Substitutions in a minibinder against a DUF4019 domain-containing protein

The target was a DUF4019 domain-containing protein from Verrucomicrobiaceae.

Target sequence: MKYLHITLAAVSSLALTQCEKASNAAAGKADMSFAKNAFESLAKGDSTVKEKIDWDTLNSMGQNVGAAYVQLPSETEKVNFQNAFVTQFSSSFRESGGSPDKFENWRVSYHDDLKTEVAADSGGGTVTITVTERDGKERVSGLGFIR

Starting binder: SKRDAIKSTRSAVQEVYDTWDLTPKLKELFEEILAVFDELINSDDPSDPDLAAQIIDLFEQIAAEADPPLKFVVLILLGLFKHVQN

Structure prediction before any mutation:
């Protein structure tokens, strides 16, 4: 069955290519969904978002939050910092009149082996979320806002 | 270090000043807060309470003058600065 062998080999090669393409597309879509969910949780002040943030490397609005965080002397102070960050993010968002559902056009704006950058637009500018991987899990390592 | 965290906050404020279209009043407030940041960074005590209080007051003035997009960013930077100081 010569054509059966050729067909099986072609299917296997195509299947590997489609699996790689589907895996890359799924990874980009998963990172975008992760970033959107994390941003919405931050905007609402949902403290469960603390587990989705890479606190050691976080850059927020250009500030190196990670450098301040890692210097805290105790786990209690670190947890207090995390809670205060989430609360301040949501209160700042609300005080400025923001709403997470005003952000549209969610997209992957950059992707490489180290990070995915996700962006979304509002009438006032673009939020950016940087997603990195730590211990096999997605984490937010960057939060930005550009005009 | 605390000084490094304060430098990072200043860098974020400088980036906003350099890249956003600011009113003359906001430009003046940003120039004032950047100058006080320089005093704090160059002081012997990066926790100097008088300089920190001036920075907080200027952040609050900027937030009061800012429209919603800028107000959001400024309030985030203010909150992070307060944490660095405490």

All structures and binding effects described here were predicted by computation, and none was measured.

1. The first variant changed the starting binder, the initial reference, with K2Y and A12M in helix 1. K2 had made a backbone hydrogen bond to the target's Q71, and A12 had rested against its G62 and Q63. In the prediction, this variant seemed to bind far less strongly than the reference. It could not be placed reliably on the target. Methionine may have been too bulky so close to G62, but either substitution could have been responsible.

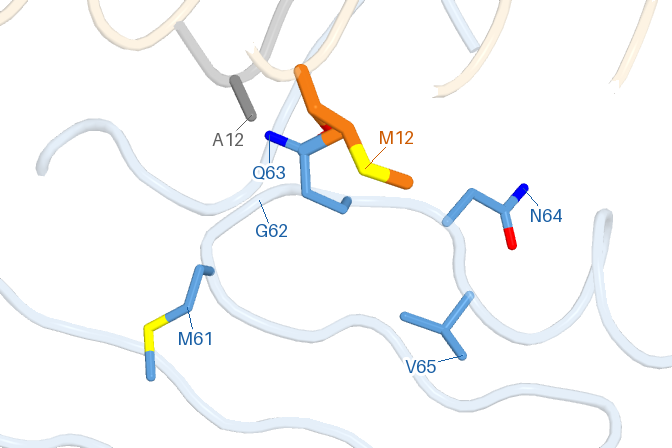
A12M is shown near target residues M61 to V65, with the old side chain in gray, the new one in orange and the target's residues in blue. In every panel, a dashed line is a polar contact in that particular model; the text counts only contacts that most of the models share.

2. Next came P68S, in the loop before helix 4, and I76V, within that helix. P68 had grazed the target's S96, while I76 had pressed against its M61, F89 and S92. The pair left predicted binding about as good as before. Serine still brushed S96, valine kept only M61, and the binder's L75 lost its backbone hydrogen bond to target Q88. A slightly smaller hydrophobic residue was apparently tolerable here. Neither substitution was kept.

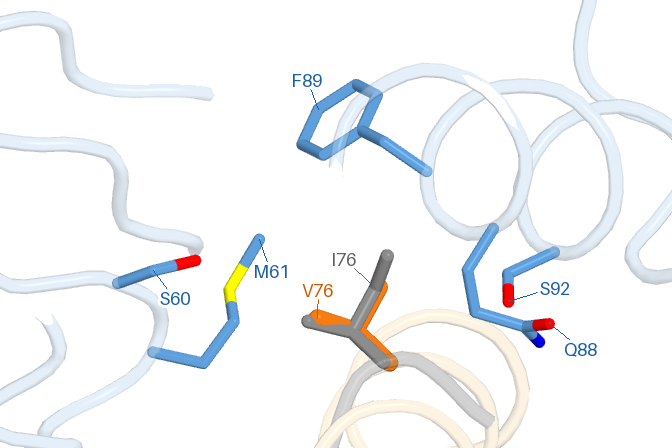
I76V is shown with target residues M61, Q88, F89 and S92.

3. S8Q replaced a helix 1 serine that had lain against the target's N64 and hydrogen-bonded to its backbone. Incorporating it was predicted to reduce affinity. No dependable bound structure emerged, but the longer glutamine may have overshot the backbone group that serine reached.

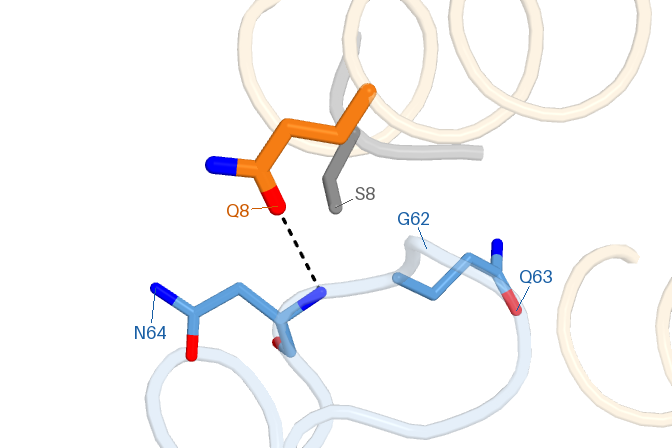
S8Q is shown beside target residues G62, Q63 and N64.

4. S8L exchanged the same serine, the partner of target N64, for a hydrophobic residue. The calculation suggested that binding would probably be compromised if this change were made. The binder's placement was again uncertain. Leucine has no side-chain hydrogen-bonding group, and together with the glutamine result this suggested that the position suited something both small and polar.

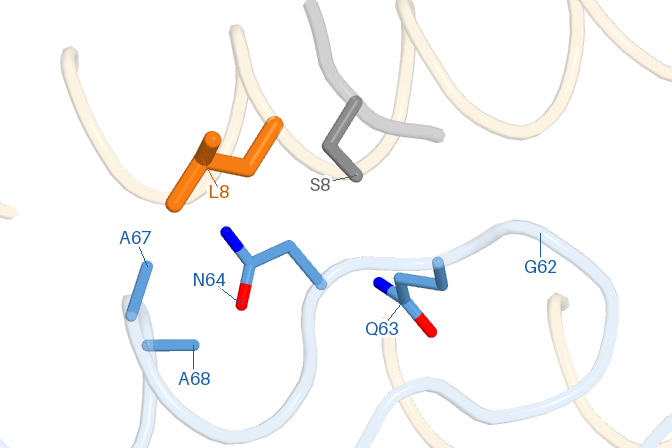
S8L is shown with target residues Q63, N64, A67 and A68.

5. T9S in helix 1 was paired with F72D in helix 4. T9 had only skimmed the target's Q63, whereas F72 had nestled among its M61, F89, S92 and F93. There was reason to expect much weaker binding from this pair, and no trustworthy complex was obtained. Putting a charged aspartate into a largely hydrophobic pocket was the likelier cause, although the substitutions were not tested separately.

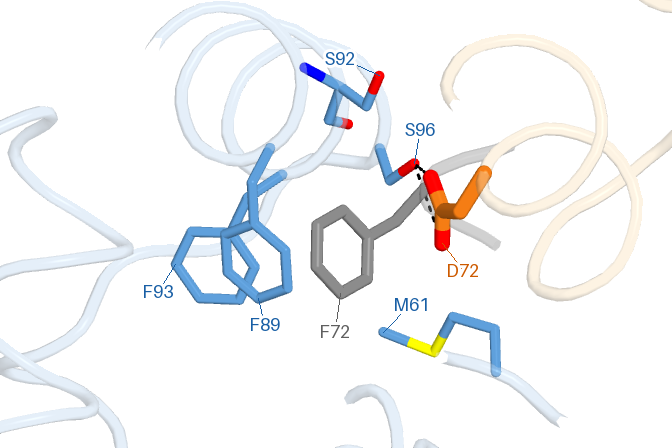
F72D is shown among target residues M61, F89, S92 and F93.

6. A5N altered a helix 1 alanine that had made only faint contact with the target's A68. As modelled, the variant seemed to bind far more strongly than the reference. Asparagine settled against A68 and hydrogen-bonded to target Q71, probably because it had the reach and the polar amide that alanine lacked. Farther away, the binder's D67 gained a salt bridge with target R147, and its F72 met target F145. This variant became the reference.

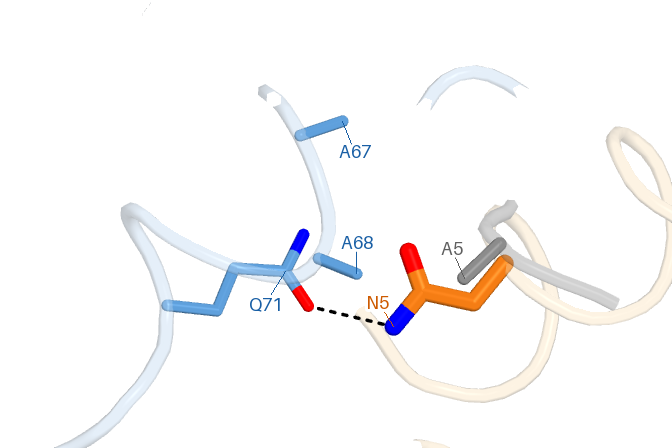
A5N is shown beside target residues A67, A68 and Q71.

7. P69Y and I76A both lay in helix 4. P69 had sat against the target's G124, F145 and R147, and I76 against its M61, F89 and S92. Together they left a weaker predicted binder. Tyrosine hydrogen-bonded to the backbone of target S122, G123 and G124, but alanine scarcely reached M61 and S92, and the binder's L77 lost touch with M61. The lost hydrophobic packing may have outweighed the new hydrogen bonds.

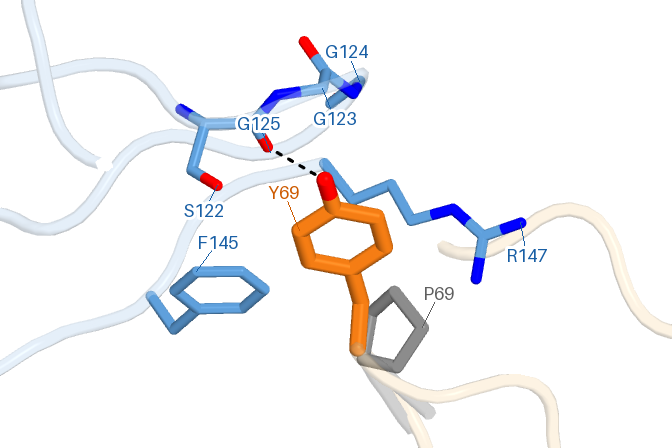
P69Y is shown with target residues S122 to G125, F145 and R147.

8. I76M and L77F changed neighbors in helix 4. Both old residues had touched the target's M61, with I76 also meeting its F89 and S92. Incorporating the pair was predicted to boost affinity. Methionine lay against target F85, Q88, F89 and S92, while phenylalanine covered M61 and Q63. The binder's L80 traded target V65 and F85 for F81, and its F72 lost target F145. A flexible chain and a broad ring plausibly filled this hydrophobic patch better, though their separate shares were unknown. Both entered the reference.

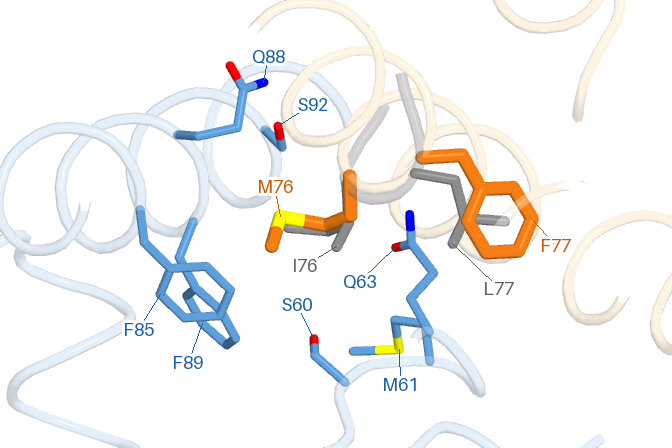
I76M and L77F are shown with target residues M61, Q63, F85, Q88, F89 and S92.

9. D67I changed the loop aspartate that had formed a salt bridge with target R147, and K71T changed a helix 4 lysine that had leaned on target S96. If both were made, binding was expected to be severely compromised. Isoleucine found no lasting partner, threonine still met S96, and the binder's W20 lost target F145. Losing the salt bridge may have contributed, but so might placing two beta-branched residues around the start of a helix.

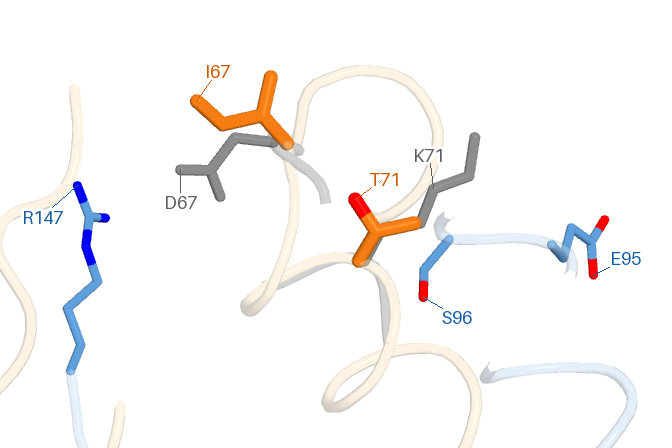
K71T and D67I are shown near target residues E95, S96 and R147.

10. S1T at the binder's N terminus came with G79Y in helix 4. S1 had made a backbone hydrogen bond to target Q71, and G79 had just brushed target Q88. The prediction gave reason to expect far weaker binding. Tyrosine contacted the target's A84, F85 and Q88 and hydrogen-bonded to the F85 backbone, but threonine had no stable contact. The binder also lost N5's packing with target A68, S8's hydrogen bond and D67's salt bridge. The large ring may have wedged the binder out of position.

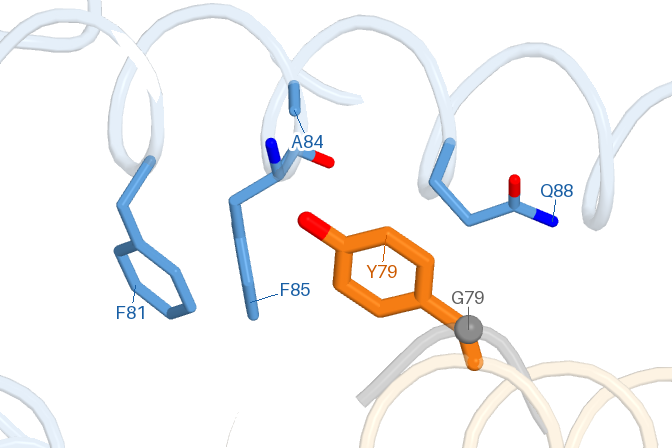
G79Y is shown with target residues F81, A84, F85 and Q88.

11. F77A removed the helix 4 ring that had covered the target's M61 and Q63. The modelled variant appeared to bind much less strongly than the reference. Alanine retained only a glancing contact with Q63. Since this was a single substitution, it offered good evidence that hydrophobic bulk over M61 mattered.

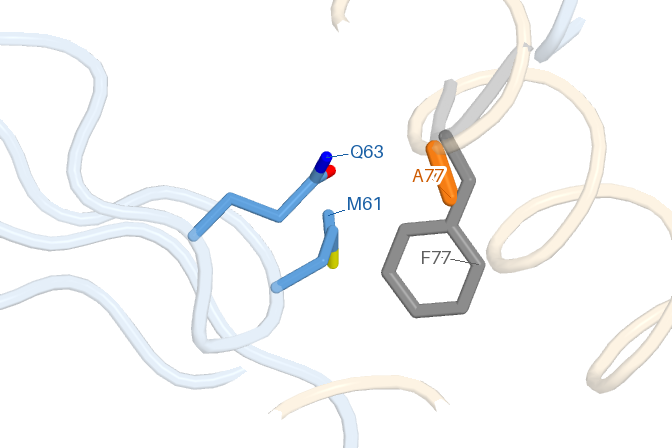
F77A is shown beside target residues M61 and Q63.

12. P68G replaced the loop proline that had grazed target S96. It left an about equally good binder in the prediction. Glycine stayed at the fringe of S96, the binder's K71 gained target E95, and its D67 lost the salt bridge to target R147. Neither the rigid proline nor that bridge therefore looked essential. The reference was unchanged.

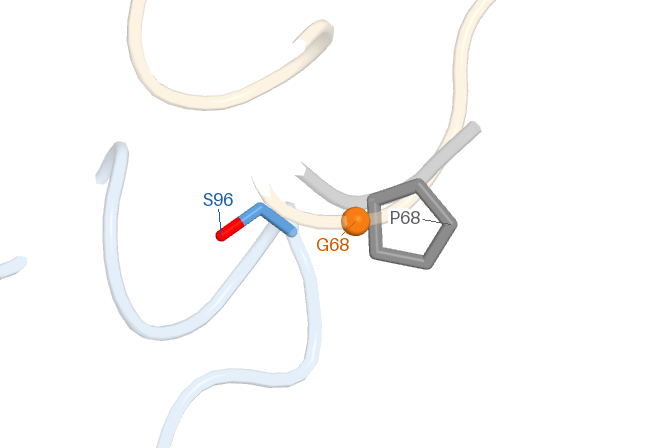
P68G is shown next to target residue S96.

13. P68T changed the same proline near target S96, while L80N replaced a helix 4 leucine that had contacted the target's Q63 and F81. Incorporating both was predicted to reduce affinity sharply. Threonine hydrogen-bonded to the S96 backbone, asparagine kept Q63 but lost F81, and the binder's D67 again lost its salt bridge. A small amide was probably a poor partner for the aromatic F81, though threonine could also have contributed.

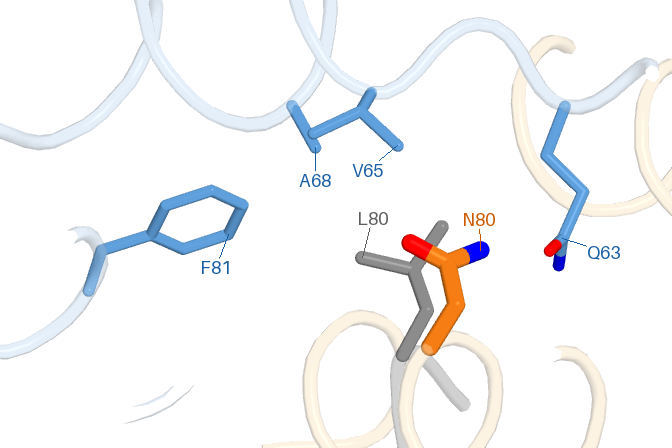
L80N is shown with target residues Q63, V65, A68 and F81.

14. P68G returned alongside L80H, again replacing the proline beside target S96 and the leucine against target Q63 and F81. With these changes, the calculation suggested, binding would probably be improved. Histidine kept both of leucine's partners and added target V65. The binder's T9, K71 and F72 gained target Q63, E95 and F145, respectively, while its D67 lost the salt bridge. Because P68G alone had been neutral, histidine probably supplied the gain, its polar ring suiting a partly polar, partly hydrophobic surface. This variant became the reference.

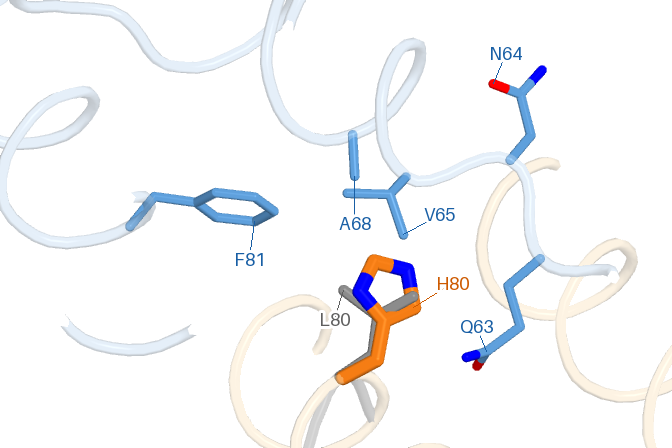
L80H is shown with target residues Q63, V65, A68 and F81.

15. H80F and H83F replaced two helix 4 histidines. H80 had met the target's Q63, V65 and F81, and H83 only F81. There was reason to expect binding that was neither appreciably stronger nor weaker. The new F80 exchanged target F81 for A68, F83 added target L72, and the binder's N5 lost its hydrogen bond to target Q71. Gains and losses may have cancelled, and the histidines stayed.

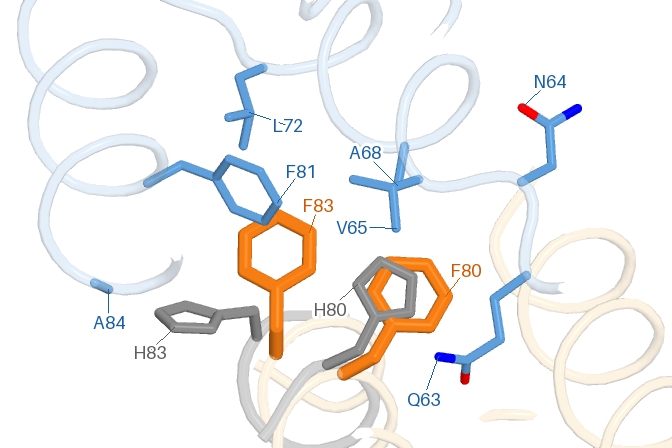
H80F and H83F are shown with target residues Q63, V65, A68, L72 and F81.

16. K2Q in helix 1 accompanied M76V in helix 4. K2 had by now only a slight contact with target Q71, while M76 had spanned the target's M61, F85, Q88, F89 and S92. The pair left the binder with weaker computed binding. Glutamine remained peripheral, and valine reached only M61. Valine had been a passable stand-in for isoleucine, but it apparently could not replace methionine's longer reach.

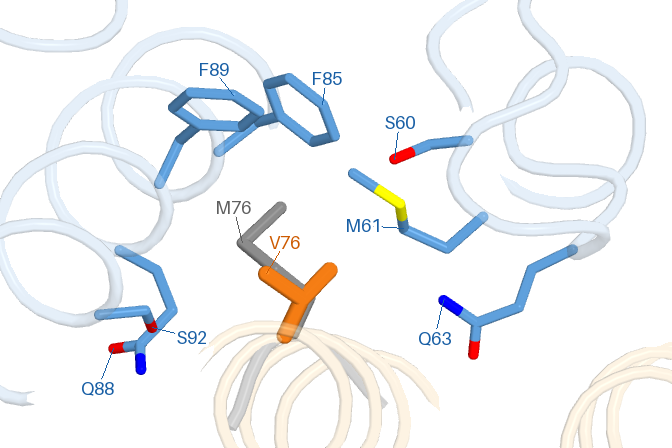
M76V is shown among target residues M61, F85, Q88, F89 and S92.

17. S8N and M76S changed the serine bonded to the target's N64 backbone and the methionine in the patch around its F85 and F89. Incorporating them was expected to cut affinity greatly. Asparagine preserved the backbone bond, but S76 made only marginal contacts, and the binder's S1 and N5 lost their hydrogen bonds to target Q71. Vacating the hydrophobic patch was a likely cause, and the larger residue at position 8 may also have shifted helix 1.

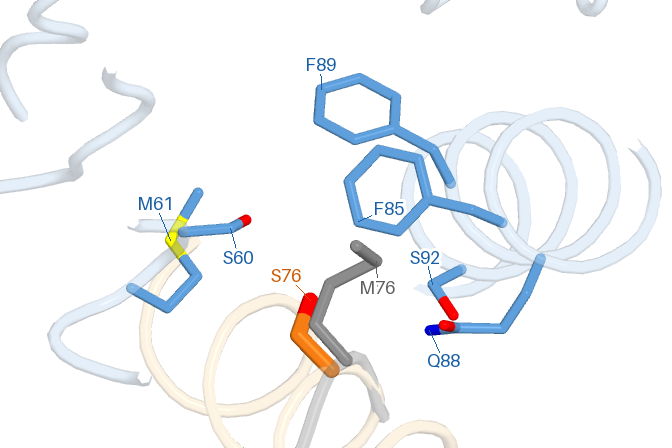
M76S is shown among target residues M61, F85, Q88, F89 and S92.

18. F72I and V73M altered adjacent helix 4 residues. F72 had contacted the target's M61, F89, S92, F93 and F145, and V73 its M61. By prediction, this variant seemed to bind far less strongly than the reference, and its position on the target was unresolved. Together with the variant containing F72D, this hinted that the pocket needed an aromatic ring, although crowding by methionine remained possible.

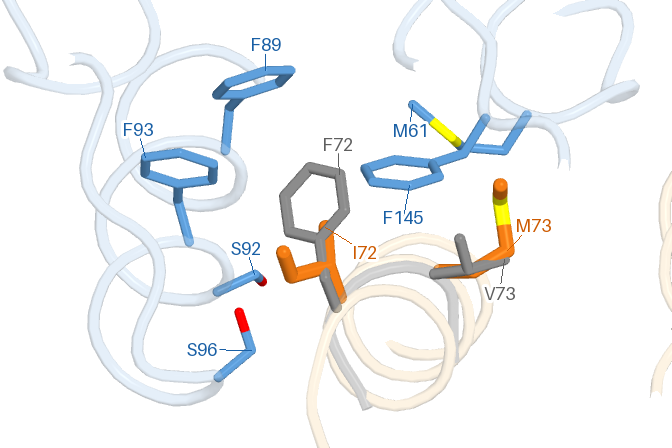
F72I and V73M are shown with the variant overlaid on the reference's pose, near target residues M61, F89, S92, F93 and F145.

The best design overall was variant 14, which carried A5N, P68G, I76M, L77F and L80H and was predicted to bind far better than the starting binder.

Final binder: SKRDNIKSTRSAVQEVYDTWDLTPKLKELFEEILAVFDELINSDDPSDPDLAAQIIDLFEQIAAEADGPLKFVVLMFLGHFKHVQN

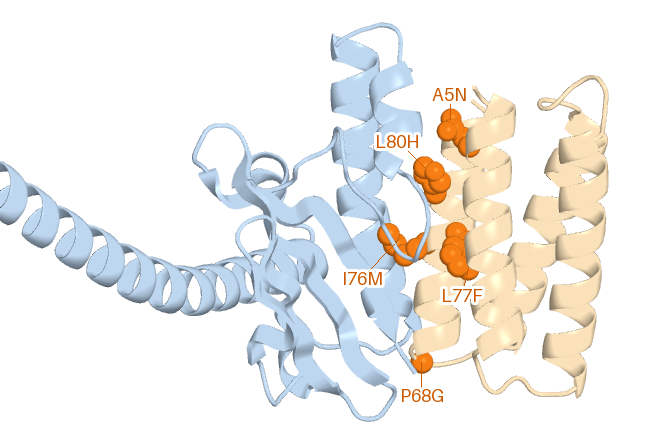
The whole final complex is shown with the target in pale blue, the binder in pale orange and the side chains that differ from the start as orange spheres.

The predictions favored a binder whose helix 4 covered the target's hydrophobic patch of M61, F85, F89 and F93, with phenylalanine at position 72, a long, flexible methionine at 76 and another phenylalanine at 77. At binder position 80 they favored a ring such as histidine, facing target Q63, V65 and F81. On helix 1 they preferred compact polar residues, with asparagine at 5 bonding to target Q71 and serine at 8 to the target's N64 backbone. Binder position 68 tolerated glycine or serine.

The predictions disfavored larger residues at binder position 8 and alanine at 77. On the less certain evidence of paired substitutions, they also argued against shrinking the binder's M76, replacing its F72, changing D67 and K71 together, putting asparagine at 80, or adding bulk at 12 or 79. Variants that gained new contacts while giving up the central packing or the helix 1 hydrogen bonds were not predicted to bind any better.